# Designing a nanobody against a Pop8-like protein

The target was the Ribonucleases P/MRP subunit Pop8-like domain-containing protein of Arctia plantaginis.

Target sequence: MSSQYYYLDIETSTELNALTVRRSIEVAAKSIFGECGAAELNVDVLRSEGRRALLRVHEEKLRKLWAALTLAASELRVLKHSPSLQALI

Starting nanobody, numbered sequentially along the chain: EVQLVESGGGVVQPGGSLRLSCAASGSISSDYVMAWYRQAPGKQRELVALIVDDEPYNSADSVKGRFTISRVNAKDTVYLQMNSLRPEDTALYYCYMLQPGSYGPDQYWGQGTLVTVSS

Predicted structure:
């Protein structure tokens, strides 16, 4: 099992709570990868405050996640991603 | 900086086949996604297919089973094999690349290649 996580700093179009952020990700991923592919992402929403959210995902799912966010999640915009949470201050 | 150059568009009869290709050049990251979009006259641009880590996905229901995105030898070139073409597949087809950038993902578009399906 890969032990490395990546963290994503995202901006939201409006103030969204963690549940809404999660649902937006699920809808976007399903539209691109189908139900099985979307379910495999296992994204954690670590924080959602104001118009910013912080996500965590295993490194092997990173490209699928930010592709889903960028291509199909119009209310979410990836600002930066890093294996280091501290690098996202 | 990345440049995307599409080729392979043209006029084809219904039921025919066509292969589009897209060559990427420039400052290409090891972490990128490539895709094909299309835009028919009077319609919004739609995602047709994408490839992530050599795994292809068809995103438009209307093309499933007929279109296949692929990459040969993990090079910076992708293909869209289009089979059983129909008049509604007539569109401008765009190559698209997404890769990591300093302030979020960098997005790149090709100029597009026209596919016309008519008898």
């Amino acid at each position: 099992m890969s032990s490395q996580y990546y963290y994503l700093d995202i901006e939201t179009s409006t103030e969204l709570n963690a549940l809404t952020v999660r649902r937006s990700i699920e809808v976007a991923a399903k539209s691109i990868f189908g139900e099985c592919g979307a379910a495999e992402l296992n994204v954690d929403v670590l924080r959602s405050e104001g118009r910013r959210a912080l996500l965590r995902v295993h490194e092997e799912k990173l490209r699928k996640l930010w592709a889903a966010l960028t291509l199909a999640a119009s209310e979410l915009r990836v600002l930066k991603h890093s294996p280091s949470l501290q690098a996202l201050i | 900086e990345v440049q995307l150059v599409e080729s392979g568009g043209g006029v084809v009869q219904p039921g025919g086949s066509l292969r589009l290709s897209c060559a990427a050049s420039g400052s290409i990251s090891s972490d990128y996604v490539m895709a094909w979009y299309r835009q028919a006259p009077g319609k919004q641009r739609e995602l047709v297919a994408l490839i992530v880590d050599d795994e292809p996905y068809n995103s438009a229901d209307s093309v499933k089973g007929r279109f296949t995105i692929s990459r040969v030898n993990a090079k910076d070139t992708v293909y869209l094999q289009m089979n059983s073409l129909r008049p509604e597949d007539t569109a401008l087809y765009y190559c698209y690349m997404l890769q990591p950038g300093s302030y979020g993902p960098d997005q790149y578009w090709g100029q597009g290649t026209l596919v016309t399906v008519s008898s």

All structures and changes in binding described here were predicted by computer rather than measured.

## CDR2 and CDR3 against the target's helices

Round 1 made Y57F in the binder's CDR2, where the tyrosine lay against target F33 and hydrogen-bonded to target K64. Predicted affinity stayed level with that of the starting sequence, which remained the working design. Phenylalanine touched both target residues without the hydrogen bond, suggesting that the hydroxyl was dispensable.

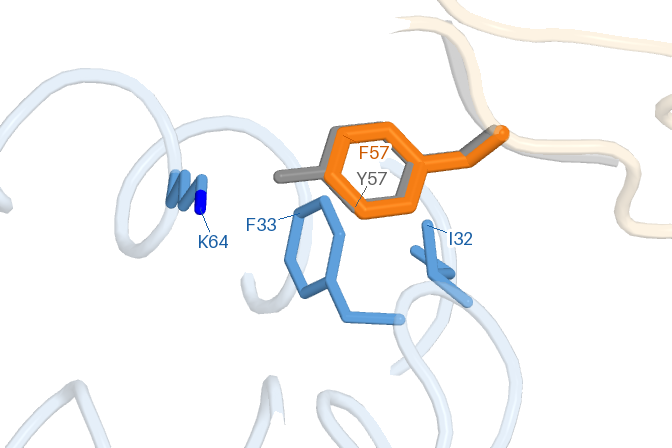
Y57F beside target I32, F33 and K64, with the old side chain gray, the new one orange and target residues blue. Throughout, dashed lines are the polar contacts of just the one model drawn; the description keeps to bonds found in a majority of the models.

Round 2 made L98W in CDR3, replacing a leucine nestled against target W66, A67 and T70. The mutation was expected to lower affinity. Tryptophan kept W66 and T70, but other contacts went, including the backbone hydrogen bond from binder G104 to target L79. The bulky ring probably displaced the loop.

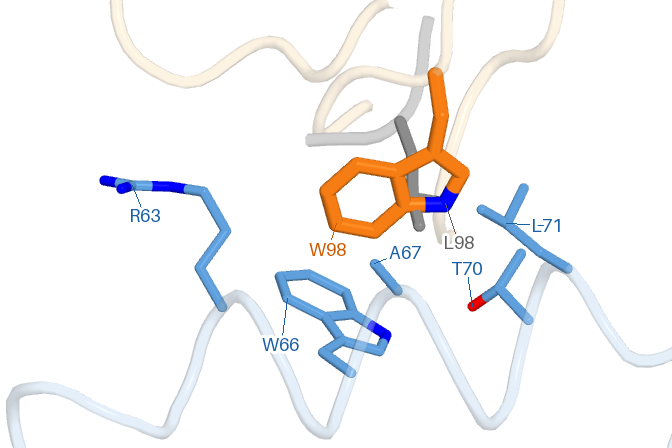
L98W among target R63, W66, A67, T70 and L71.

Round 3 made V52N in CDR2, where valine touched target F33, R63 and K64. In the model, the variant seemed to bind less strongly than the working design. No reliable bound arrangement emerged. A polar amide may be a poor partner for an aromatic ring and the hydrocarbon stems of arginine and lysine.

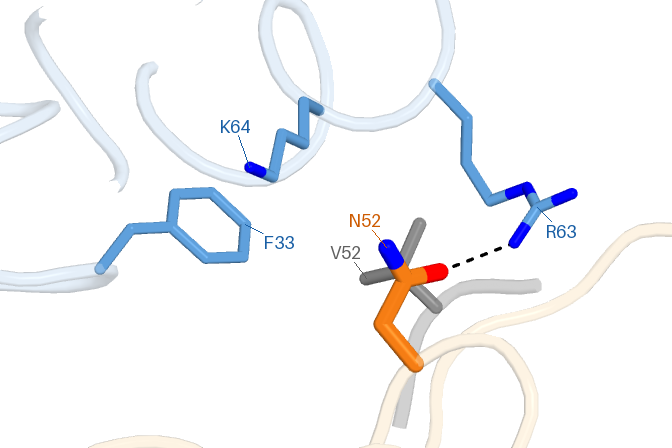
V52N near target F33, R63 and K64.

Round 4 made N58L at a CDR2 position with no consistent target contact. It was predicted to leave binding unchanged. Leucine found no partner either, so its hydrophobic surface presumably went unused.

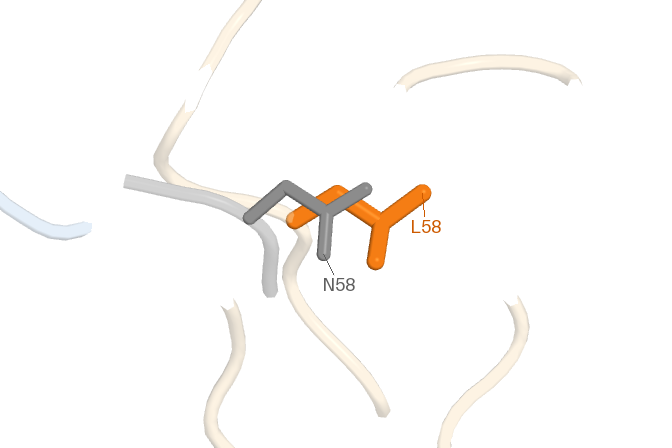
N58L, with no target residue close enough to draw.

Round 5 made Y57M+P105Y. Binder Y57 met target F33 and K64, while P105 in CDR3 rested on target W66 and V78. For this variant, predicted affinity fell. The complex could not be modelled with confidence, and either the lost ring at 57 or the added bulk at 105 could have been responsible.

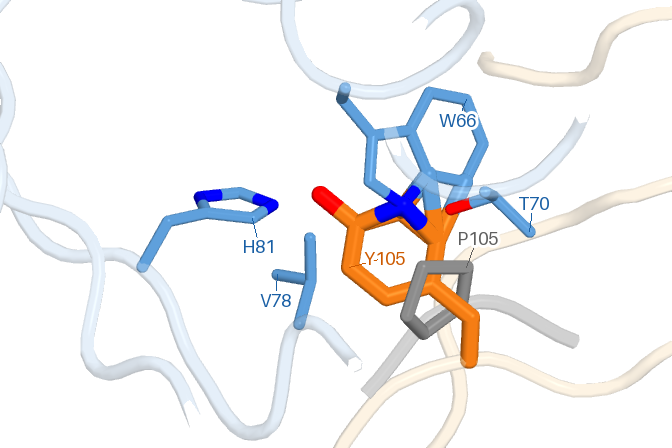
P105Y near target W66, T70, V78 and H81.

Round 6 made Q107N, shortening a CDR3 side chain that touched target T70. The mutation was expected to leave affinity intact. Asparagine made no lasting contact, which suggested that reaching T70 from here contributed little.

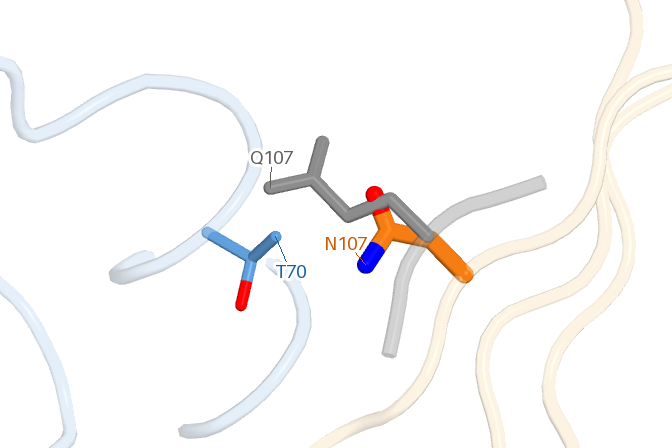
Q107N beside target T70.

Round 7 made S102G at a CDR3 serine without a steady partner on the target. The modelled variant seemed to bind about as strongly as the working design. Glycine was likewise unengaged. Binder E55 came near the similarly charged target E40, at no evident net cost.

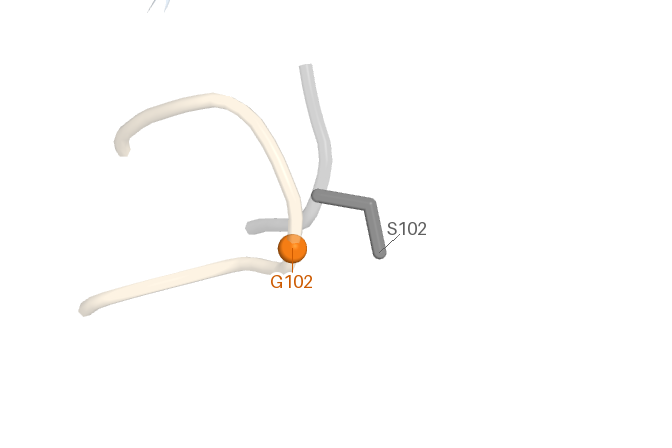
S102G, with no target residue within drawing range.

Round 8 made Y57F+Q107T, changing the binder tyrosine beside target F33 and K64 and the glutamine beside target T70. The pair was predicted to leave the binder no better or worse. F57 retained both neighbours and T107 lost its contact, again implying that neither the hydroxyl nor the glutamine mattered much.

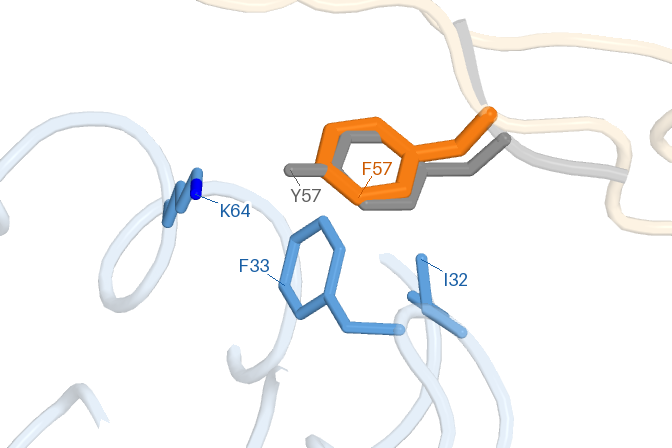
Y57F with target I32, F33 and K64.

Round 9 made Y103R in CDR3, where tyrosine only grazed target L79. Computed affinity stayed level. Arginine brushed target R77 instead, and binder L50 lost contact with target F33. Position 103 was probably too peripheral in this design for its charge to count.

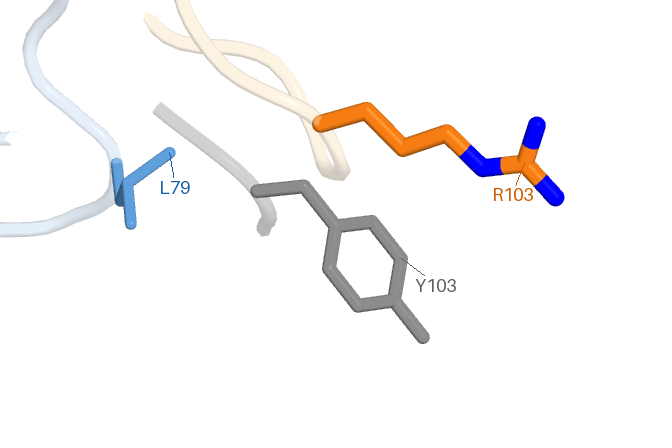
Y103R near target L79.

Round 10 made Y96F at the base of CDR3, where the ring lay on target L71. This was expected to preserve affinity. Phenylalanine kept the contact, consistent with hydrophobic packing that needed no hydroxyl. The starting sequence was still the working design.

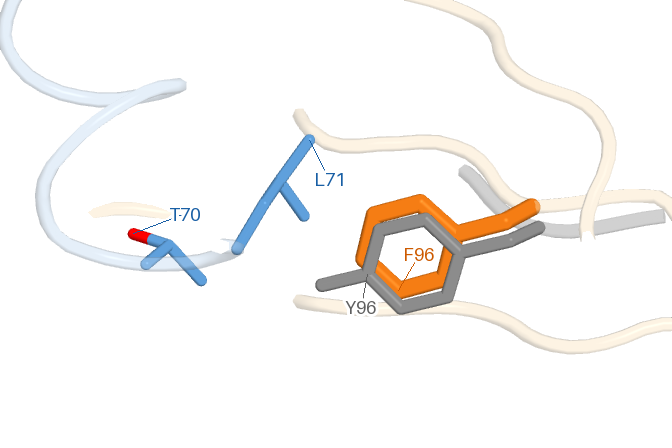
Y96F beside target T70 and L71.

## The I32 patch and the surface around target W66

Round 11 made L50Y+N58E in CDR2. The leucine touched target I32 and F33, whereas the asparagine had no regular partner. The variant seemed, by prediction, to bind more strongly, and it became the working design.

Y50 hydrogen-bonded to the backbone of target I32 and packed against I32 and L71. Binder framework residue L47 also reached L71, while binder Y57 lost its hydrogen bond to target K64. Tyrosine can cover hydrophobic surface and satisfy a backbone polar group at once. That offered a plausible explanation, since E58 made no steady contact, but neither mutation was tested alone.

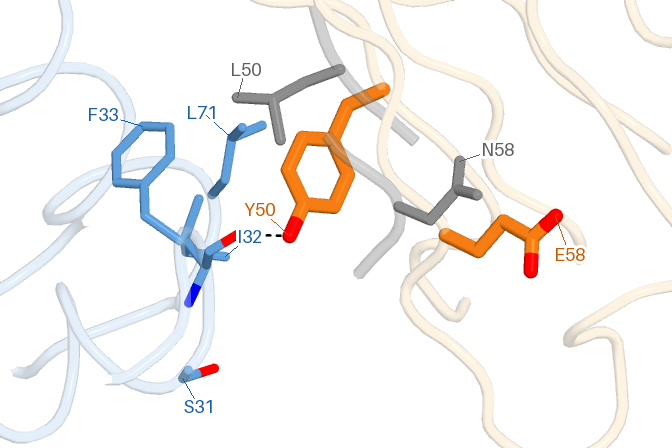
L50Y+N58E with target S31, I32, F33 and L71.

Round 12 made P100I+G101R in CDR3, where proline sat against target W66 and glycine had no stable contact. Against the working design, the pair was predicted to give a better binder and was carried forward.

I100 touched target R63 as well as W66. Binder R101 and S102 both gained hydrogen bonds to target H81 involving the backbone, with that of S102 joining the two main chains. Binder V52 gained target A67, while P105 and Q107 let go of target V78 and T70, respectively. Replacing proline and glycine changes the shapes a loop can adopt, so the pair may have settled CDR3 along the target's strand. Their separate contributions were unresolved.

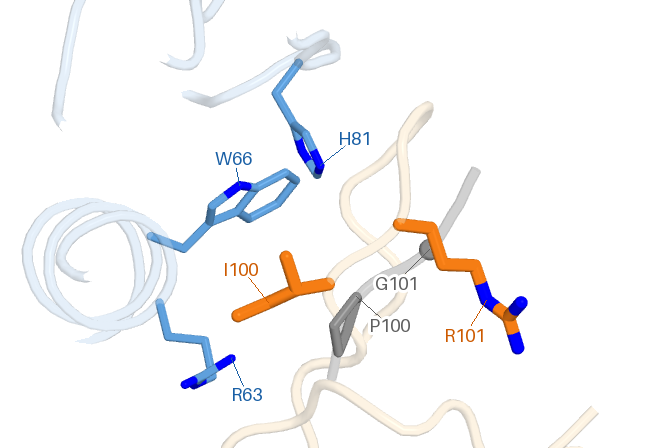
P100I+G101R beside target R63, W66 and H81.

Round 13 made V52D at the binder valine that now touched target F33, R63, K64 and A67. Predicted affinity fell sharply, and the model found no dependable pose. Despite the positive charges nearby, aspartate failed to substitute, as asparagine had. Both results suggested a site that needs nonpolar packing.

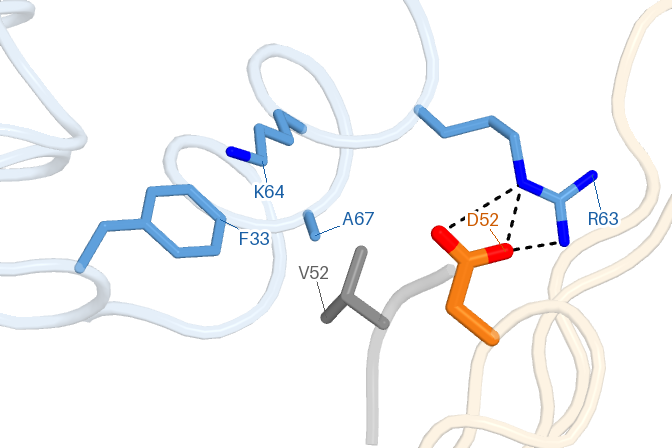
V52D among target F33, R63, K64 and A67.

Round 14 made I100G+P105S in CDR3. The isoleucine lay against target R63 and W66, and the proline now against target R77. The pair was expected to lower affinity greatly. G100 only skimmed target W66 and H81, and S105 had no steady contact. The main-chain bond between binder S102 and target H81 vanished, as did the contact of binder V52 with target A67. Lost packing and a looser loop were likely causes, though neither mutation was isolated.

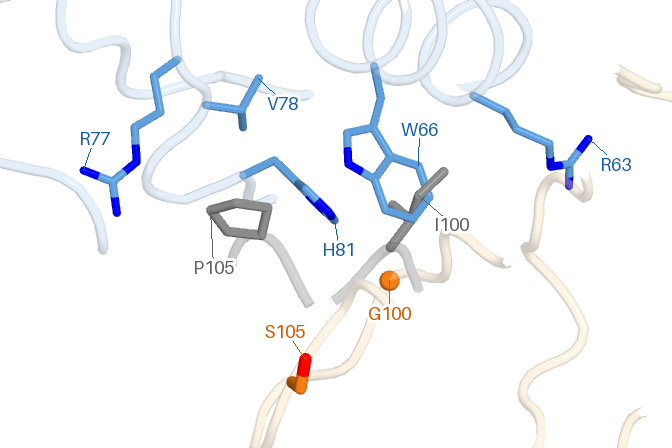
I100G+P105S with target R63, W66, R77, V78 and H81.

Round 15 made P105A alone, replacing the same proline beside target R77. The modelled variant seemed to bind more strongly and became the working design. Alanine lay against target W66, binder Y103 formed a main-chain hydrogen bond with target H81, and binder S102 gained a backbone bond to it. Binder V52 lost target K64 and A67, and I100 lost target R63. A small nonpolar residue without proline's constraint may have let the loop fit the strand more closely.

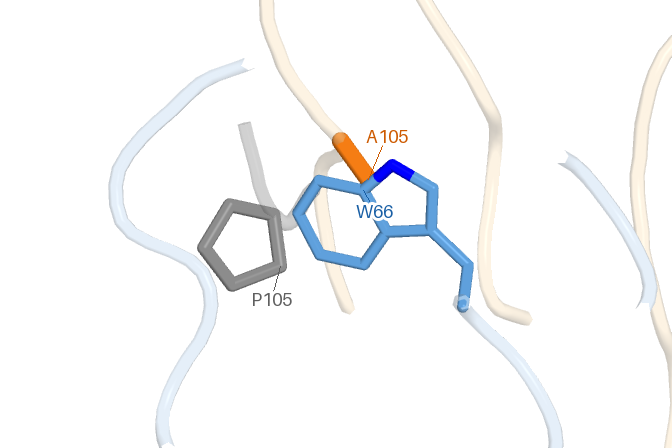
P105A beside target W66, with the old binder laid onto the new pose.

## Around target R63 and H81

Round 16 made D53I+Y103R. D53 in CDR2 formed a salt bridge with target R63, while binder Y103 bonded to target H81 and rested on S82. The pair was predicted to make a far poorer binder, with no trustworthy bound structure. Losing the salt bridge was a plausible cause. However, Y103 had gained contacts since its replacement was tolerated in round 9, so D53I could not take the blame alone.

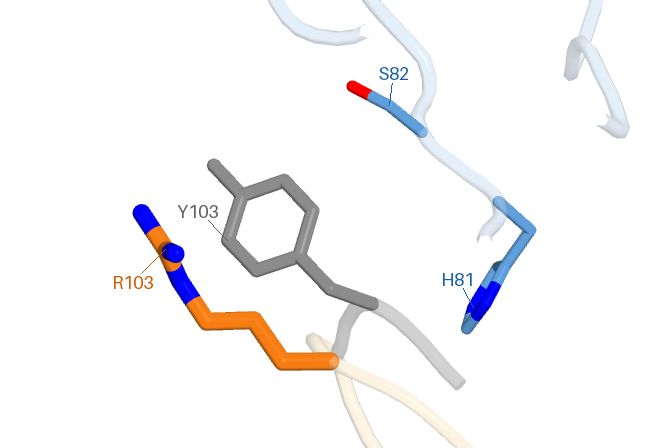
Y103R near target H81 and S82.

Round 17 made Y32F+S102D. Y32 in CDR1 scarcely reached target R63, and binder S102 had a backbone hydrogen bond to target H81. Predicted affinity stayed level, and the pair was not kept. Both interactions persisted, and binder V52 regained target K64. Neither side chain appeared to contribute much.

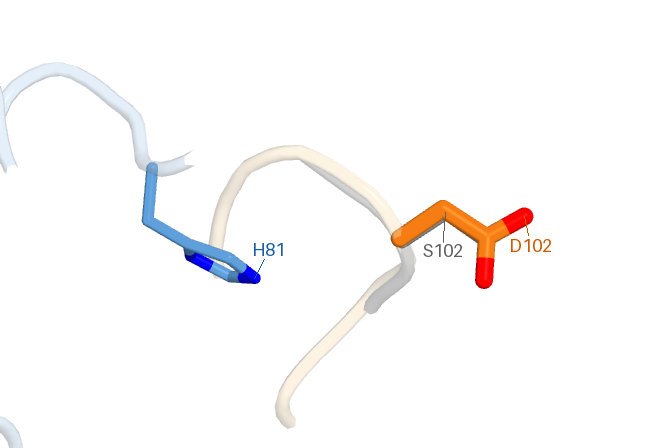
S102D beside target H81.

Round 18 made S102Y at the same serine bonded to target H81. It was expected to leave affinity intact, and the working design stood. The bond survived again, as one would anticipate if it depended on the binder's main chain.

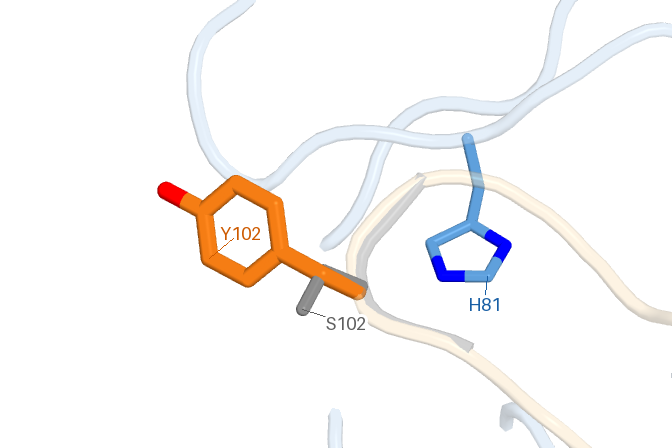
S102Y beside target H81.

## The interface as a whole

The best design carried L50Y+N58E+P100I+G101R+P105A and was predicted, with a confidently modelled interface, to bind far better than the starting nanobody.

Final sequence: EVQLVESGGGVVQPGGSLRLSCAASGSISSDYVMAWYRQAPGKQRELVAYIVDDEPYESADSVKGRFTISRVNAKDTVYLQMNSLRPEDTALYYCYMLQIRSYGADQYWGQGTLVTVSS

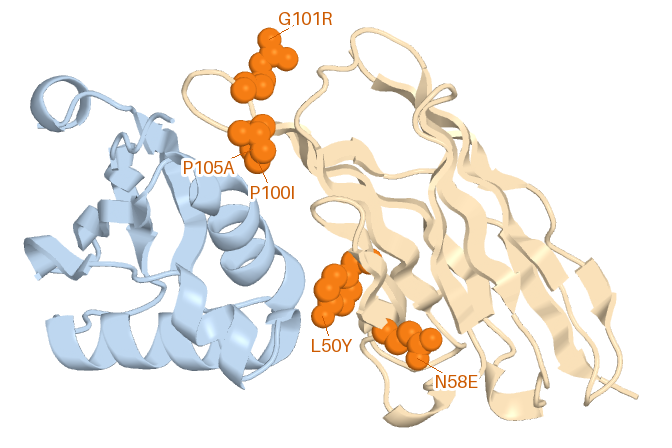
The final complex, with the target pale blue, the binder pale orange and the changed side chains as orange spheres.

On the target's helices, the predictions favored hydrophobic side chains of fitting size. Binder Y50 covered target I32 and L71 and added a hydrogen bond. Valine at 52 and an aromatic ring at 57 met target F33, while binder Y37, L47 and an aromatic ring at 96 met target L71. Around target W66, the favored set was leucine at 98, isoleucine at 100 and alanine at 105.

The favored polar contacts were salt bridges from binder D31 and D53 to target R63, and backbone hydrogen bonds from binder residues 101 to 103 to target H81. Binder positions 58, 102 and 107 tolerated the substitutions tried. The predictions argued against polar or acidic residues at 52 and tryptophan at 98. They also disfavored Y57M+P105Y, I100G+P105S and D53I+Y103R, each judged only as a pair.